User: The target is a phage virion morphogenesis protein from an unclassified Acinetobacter: MKTYFDLSDEAEKKLNKIMQFVEGSQRQLLNIIGSVLTQEINVCFVSARDPWGTAWKPLKVRKGQPLRDKGHLKASINYQVYPDYVEIGSGVGAGTNLKYAPYHQFGFSRNVEAHTKDIYFKLNRDGTVGHRFVKKSKSDFAQSVNVKAHTIVVSARPFLPINQEKQVVMPQSWNQAIIHNIRNFIEGGL

The starting minibinder is: MKIKVKEEDILRLRFDDSLEFIAEELIKEKEKIGFPKNIIEELKKEIKDPRKRSIVLSFLLSI

Here is the predicted structure of the unmutated complex.
């Protein structure tokens, strides 16, 4: 018995019971942590806020942009328990690995140099040039346009408690949720 | 808590680190309610030893 454990016989029995339960519950304790963290991550998507409470910047609406579709990324979040650890994130376990998940989390900035690109048109049946862009494979004409140098910026919209220095910084509310659920599990099993 | 970043977007948490984390949070709770400073300091030392984490956690949960 350690010096700060001056316990009665009844308290010692309670301590031993809890200790045996904790040591026998490794898989379930990891499962609770994985489940709670997955739930907290999902709350970020529902609330459009990062783990620390800061609202994500709204996206400008652009057609066909998969980074706007938070439903696919949210659905890819899962956890997997292993004998000695748990993993949580996009594409974990049976989850689909979405390659854009790091860009959603950390943001992205890229300078694009001036360049040209082709845009494609189709002839009308009367031989005039249509005013609608078409796919290259369906086109009759290509027109080169100049694109000025510009910067692409995608703002970070974090859903993991990982800062820009790639360090884990758990919100206290997430820590408290883990503790709450572990207490409930232990109390329910005694 | 000692959560590791496996890749840019995956967290990994080892069981022994989870016991240390839980114990650390429970020690903070006891510190807030005014447990003796010498007991708090001893508990903080003992959770660093993986062999003692289970019994320290069990003690913290029993009180």
């Amino acid at each position: 018995m350690k010096t700060y454990f001056d316990l009665s016989d009844e308290a010692e029995k309670k301590l031993n019971k809890i200790m045996q339960f904790v040591e026998g519950s490794q898989r379930q304790l990891l499962n609770i942590i994985g489940s709670v963290l997955t739930q907290e991550i999902n709350v970020c998507f529902v609330s459009a806020r990062d783990p620390w409470g800061t609202a994500w910047k709204p996206l400008k609406v652009r057609k066909g942009q998969p980074l706007r579709d938070k439903g696919h990324l949210k659905a890819s979040i899962n956890y997997q328990v292993y004998p000695d650890y748990v993993e949580i994130g996009s594409g974990v376990g049976a989850g689909t690995n979405l390659k854009y998940a790091p860009y959603h989390q950390f943001g992205f900035s890229r300078n694009v140099e001036a360049h040209t690109k082709d845009i494609y048109f189709k002839l009308n049946r009367d031989g005039t040039v249509g005013h609608r862009f078409v796919k290259k494979s369906k086109s009759d004409f290509a027109q080169s346009v100049n694109v000025k140098a510009h910067t692409i910026v995608v703002s970070a919209r974090p859903f993991l408690p990982i800062n820009q220095e790639k360090q884990v910084v758990m919100p206290q509310s997430w820590n408290q949720a883990i503790i709450h659920n572990i207490r409930n599990f232990i109390e329910g099993g005694l | 808590m000692k959560i590791k970043v496996k890749e840019e977007d995956i967290l990994r948490l080892r069981f022994d680190d989870s016991l240390e984390f839980i114990a650390e949070e429970l020690i903070k709770e006891k510190e807030k309610i005014g447990f003796p400073k010498n007991i708090i300091e001893e508990l903080k030392k003992e959770i660093k030893d993986p062999r003692k984490r289970s019994i320290v956690l069990s003690f913290l949960l029993s009180i």

Where do they meet?

Expert: The binder's second strand pairs with target V86 and I88. Its first helix lies against target L30, I179 and I182, its second against Y4, and its third against I18, M19 and I186. All structures and outcomes here are computed predictions about the interface, not measurements. Each mutant builds on the baseline, the best design so far, and is compared with it.

User: Binder I3 touches target V168 and M170, L43 and E46 meet target Y4, and S62 grazes target K14, L15 and I18. Does the binder bind better with I3->F/L43->V/E46->Y/S62->L?

Expert: No, it is predicted to be far worse. No reliable pose emerges, so contacts cannot show which change is responsible.

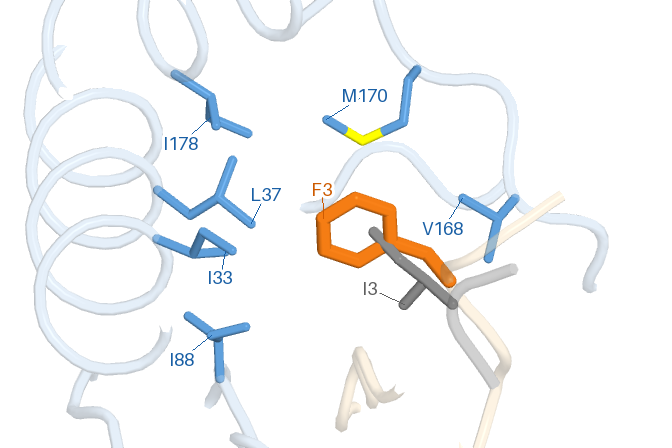
I3->F near target V168 and M170, with the old side chain gray, the new orange and target residues blue. In every panel, a dashed line is a polar contact in that particular model; a bond that most other predictions lack is treated as absent in the text.

User: Binder E8 touches target P102, and R14 forms a salt bridge with target D84. Is binding enhanced by E8->R/R14->Y?

Expert: No, predicted binding is diminished. The binder sits differently, with R8 making no lasting contact and Y14 against target I182, R183 and I186. Losing the bridge may unmoor the strand.

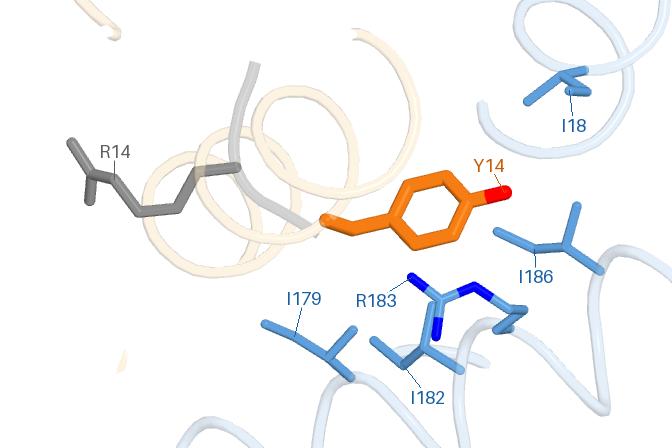
R14->Y near target I182, R183 and I186, with the old binder overlaid on the new pose.

User: Binder F15 nestles against target Q26, L29 and L30, while E46 hydrogen-bonds to target Y4. Is F15->H/E46->I a weaker or stronger partner?

Expert: Far weaker, the prediction suggests, with no trustworthy pose. Histidine may be too polar for those leucines, and isoleucine cannot keep the hydrogen bond.

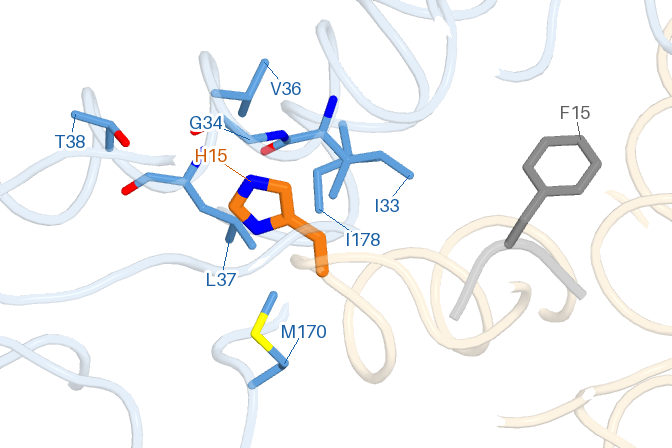
F15->H overlaid on the earlier pose, near target I33, L37 and M170.

User: How's binding affected by E46->D alone, beside target Y4?

Expert: Positively, in the model, so this becomes the baseline. D46 keeps its hydrogen bond to target Y4 and adds a salt bridge to target K2. The shorter side chain may position the carboxylate better.

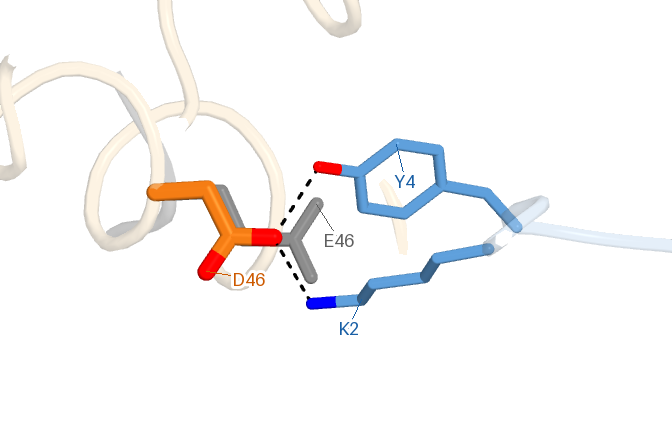
E46->D beside target K2 and Y4.

User: Binder I3 rests on target V168 and M170, and L61 on target I18 and I186. Does I3->V/L61->Y bind better?

Expert: No, far worse, by prediction. The pose shifts, V3 loses target M170, and Y61 adds target R183. Binder D9 loses a backbone hydrogen bond to target S90, suggesting the disturbance reaches the strand.

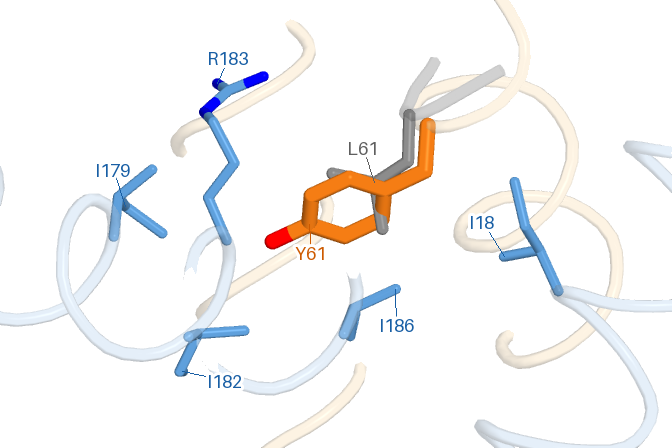
L61->Y among target I18, R183 and I186.

User: On the binder's strand, I10 touches target E87 and V92, L11 target P161 and I162, and L13 target I33. Binder F59 meets target Y4, F5 and L15. Is binding enhanced by I10->E/L11->K/L13->I/F59->Y?

Expert: No, modelled binding is diminished. The strand slips: K11 pairs with target S90, I13 takes L11's former place, and E10 bridges to target K166. Y59 keeps only target Y4. The slip may keep lysine out of a hydrophobic patch.

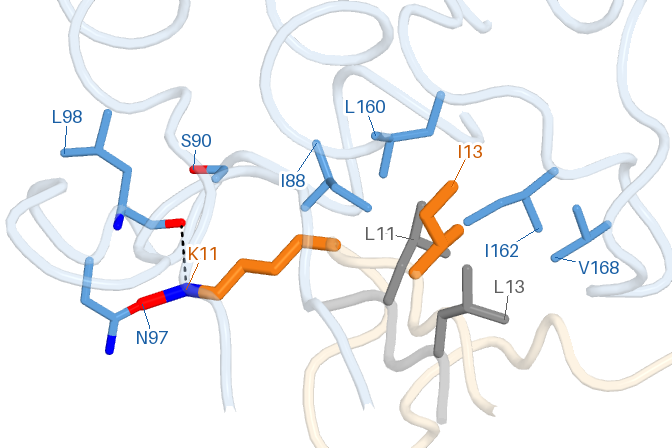
L11->K/L13->I near target I88, S90 and I162, with the old binder overlaid on the new pose.

User: Is L61->Y alone, replacing the leucine against target I18 and I186, a weaker or stronger partner?

Expert: Much weaker, it appears from the model. Y61 keeps both contacts and hydrogen-bonds to target E187, but the pose shifts and the strand pairs differently. This baseline seems to accommodate the ring poorly.

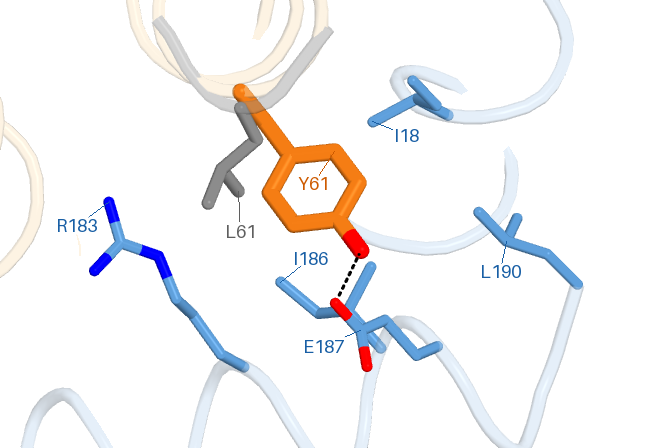
L61->Y beside target I18, I186 and E187.

User: Binder S54 touches target E23. How's binding affected by changing it too, in S54->L/L61->Y?

Expert: Very negatively, as predicted here. L54 adds target V22 and Y61 adds target R183, but binder D9 loses target S90 and A101. The tyrosine is the likelier cause, given its effect alone.

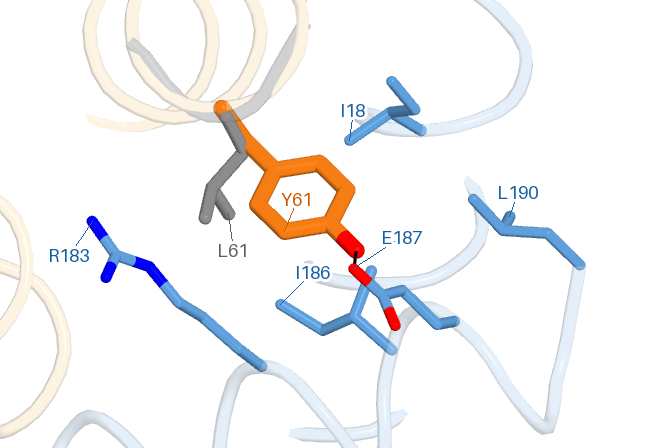
L61->Y near target I18, R183 and I186.

User: Binder M1 touches target V168, and L61 still meets target I18 and I186. Does M1->D/L61->K bind better?

Expert: No, computed binding is far worse, without a dependable pose. Both changes put charges at hydrophobic contacts, and either could be costly.

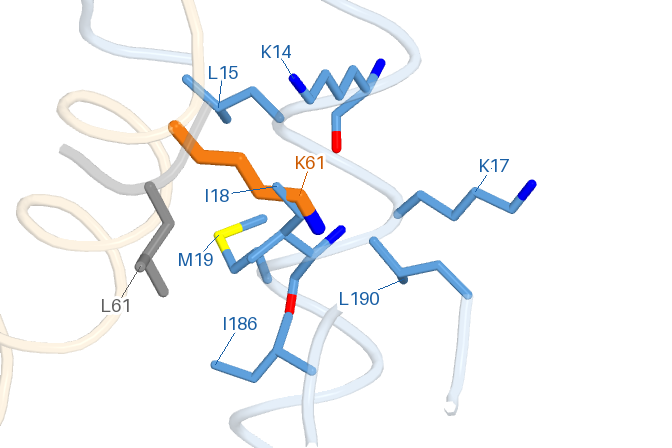
L61->K overlaid on the earlier pose, near target I18, I186 and L190.

User: Binder S18 only brushes target L30 and I33, and S54 sits against target E23. Is binding enhanced by S18->I/S54->L?

Expert: Yes, predicted binding is enhanced, and both changes join the baseline. Binder I18 presses on target I33, and L54 covers target M19, V22 and E23. Larger nonpolar side chains probably fill space the serines leave open, outweighing lost contacts with target S90 and P102.

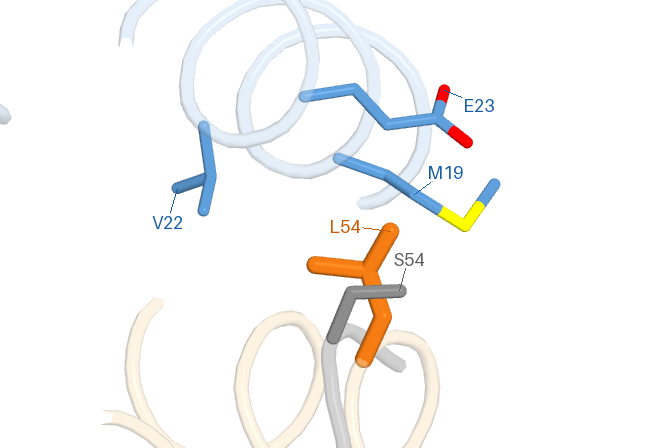
S54->L against target M19, V22 and E23.

User: Binder K6 bridges to target E87, and loop residue F35 touches target F5. Is K6->R/F35->P a weaker or stronger partner?

Expert: Far weaker, by the prediction. R6 keeps the bridge, but P35 has no lasting contact, and the third helix loses contacts with target I18 and M19. Proline may distort the loop, though its effect isn't isolated.

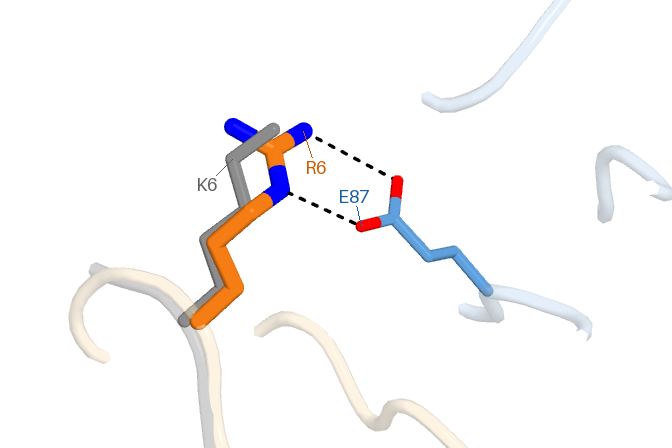
K6->R beside target E87.

User: Binder E29 bridges to target R183, and S58 tucks against target L15, I18 and M19. How's binding affected by E29->Q/S58->Q?

Expert: Very negatively, in the model. Q29 merely grazes target Q176 and R183, while Q58 keeps its neighbours and hydrogen-bonds to target L15's backbone. The lost charge pair or crowding at position 58 could explain it.

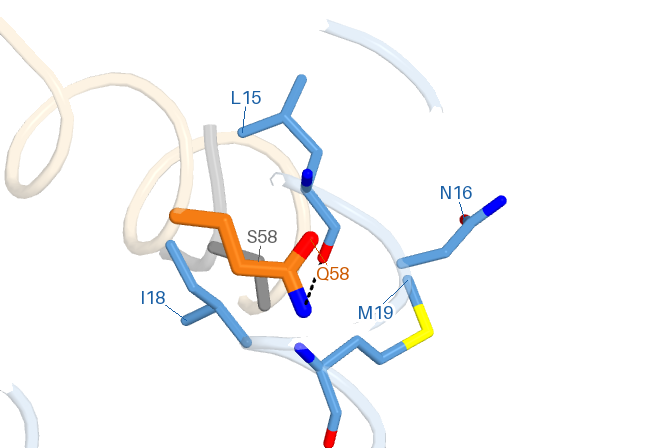
S58->Q among target L15, I18 and M19.

User: Binder E8 now skims target F106, I162 and K166, and L61 touches only target I18. Does E8->D/L61->Y bind better?

Expert: Yes, it is predicted to, and becomes the baseline. D8 bridges to target K166, while Y61 contacts target I18, I186 and L190 and hydrogen-bonds to E187. Tyrosine's value seems to depend on context: this differs from the unfavorable S54->L/L61->Y mutant only by S18->I and E8->D.

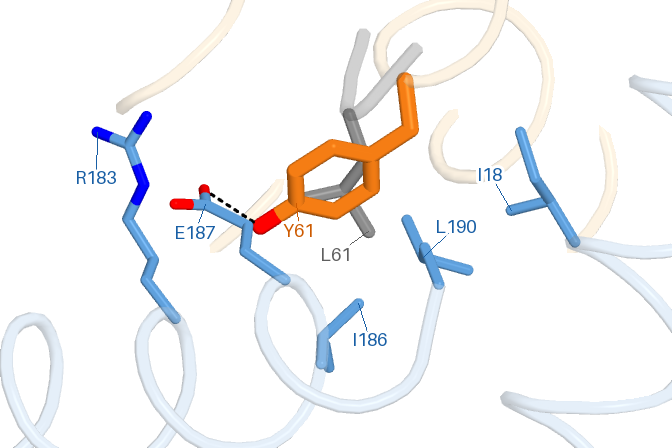
L61->Y among target I18, I186, E187 and L190.

User: Binder D9, on the strand, touches target P102. Is binding enhanced by D9->F?

Expert: No, expected binding is diminished. F9 adds target N97, but neighbouring D8 loses its packing against target K166. An acid may suit this spot near the lysine better.

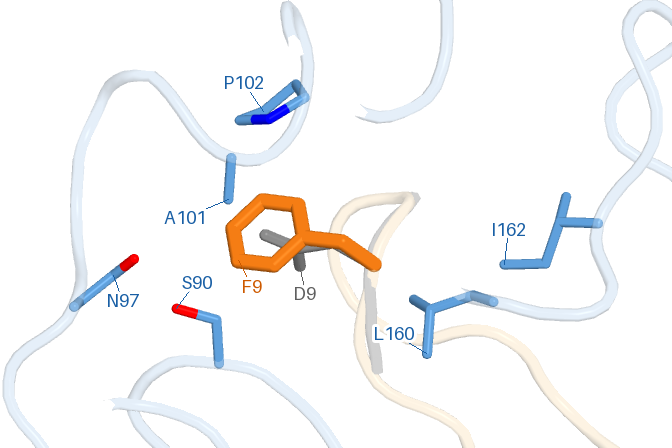
D9->F near target N97 and P102.

User: Binder F15 lies against target Q26, L29 and L30. Is F15->L a weaker or stronger partner?

Expert: Weaker, the model suggests. Leucine keeps those contacts and the backbone bond to target D84, but binder F21 and I22 lose target I178 and I179, respectively. The larger ring may seat the first helix better.

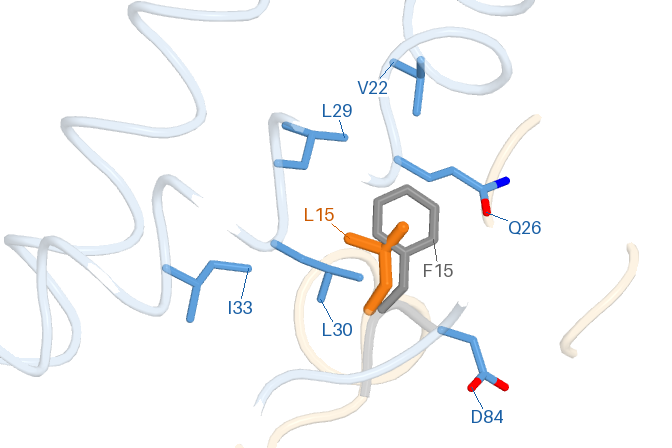
F15->L against target Q26, L29 and L30.

User: Binder I10 touches target E87 and V92, R12 bridges to target E87, F15 occupies that same pocket, and D46 hydrogen-bonds to target Y4. How's binding affected by I10->L/R12->N/F15->Y/D46->N?

Expert: Very negatively, as computed. L10 touches target G89 and V92, N12 loses the bridge, Y15 hydrogen-bonds to target V22's backbone, and N46 trades target Y4 for target M1. The lost polar contacts may matter, but no change can be singled out.

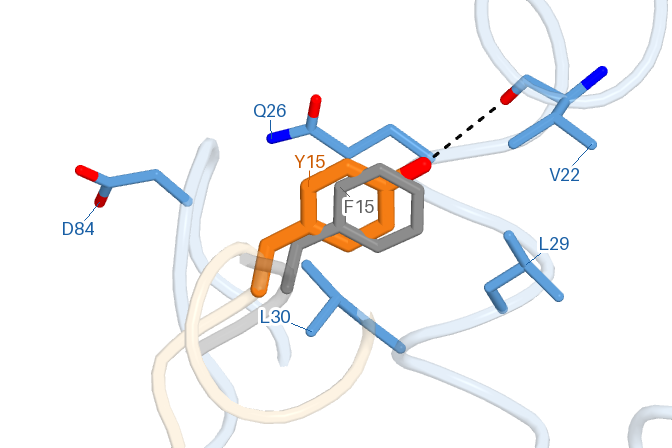
F15->Y near target V22, Q26 and D84.

User: Binder L13 touches target L37, L26 touches target R183, and K4 and N38 have no steady partners. Does K4->E/L13->V/L26->M/N38->E bind better?

Expert: Yes, better in the prediction, so all four carry forward. V13 meets target I33 and stays paired with target V86, M26 only grazes target R183, and E4 and E38 remain unengaged. Binder D9 takes over the bridge to target K166 from D8. These contacts don't clearly explain the gain.

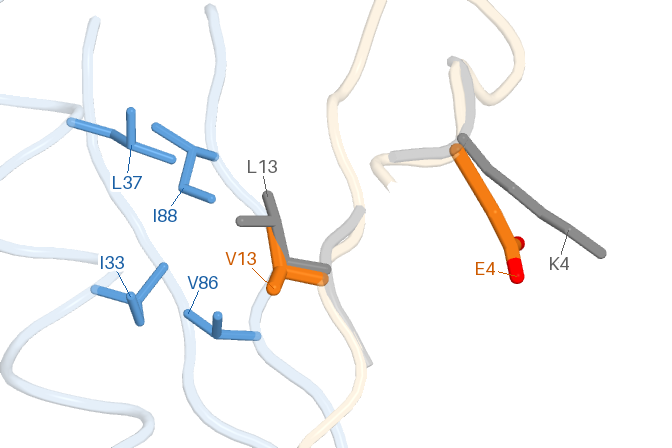
L13->V and K4->E, with target I33, L37, V86 and I88.

User: Which design is best overall, and what does this target want?

Expert: That last mutant, predicted to bind far better than the start, with a confidently modelled interface: MKIEVKEDDILRVRFDDILEFIAEEMIKEKEKIGFPKEIIEELKKDIKDPRKRLIVLSFLYSI

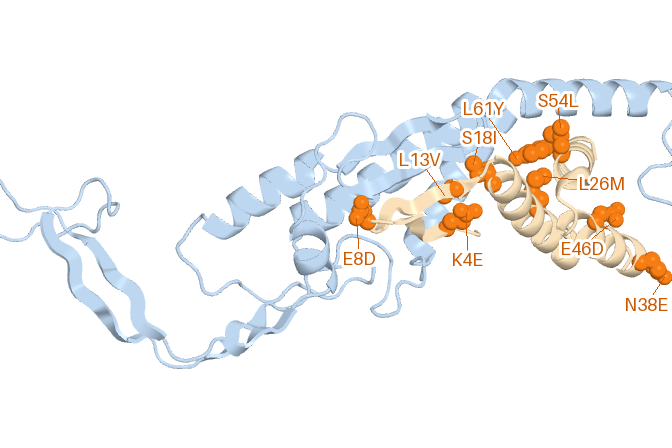
The final complex, with the target pale blue, the binder pale orange and changed side chains as orange spheres.

It carries K4->E/E8->D/L13->V/S18->I/L26->M/N38->E/E46->D/S54->L/L61->Y.

The predictions favor a binder strand paired with target V86 and I88, with nonpolar side chains at 11 and 13, followed by phenylalanine at 15. They favor hydrophobic bulk at 18 and 54, facing target I33, M19 and V22, and aspartate at 46 for target Y4. The best design also keeps a small residue at 58 and matched charges: binder D9 with target K166, R12 with target E87, and E29 with target R183. Tyrosine at 61 is favored only alongside other changes.

They disfavor charges at hydrophobic contacts, neutralized salt bridges and changes that displace the strand, though much of that evidence comes from combined changes.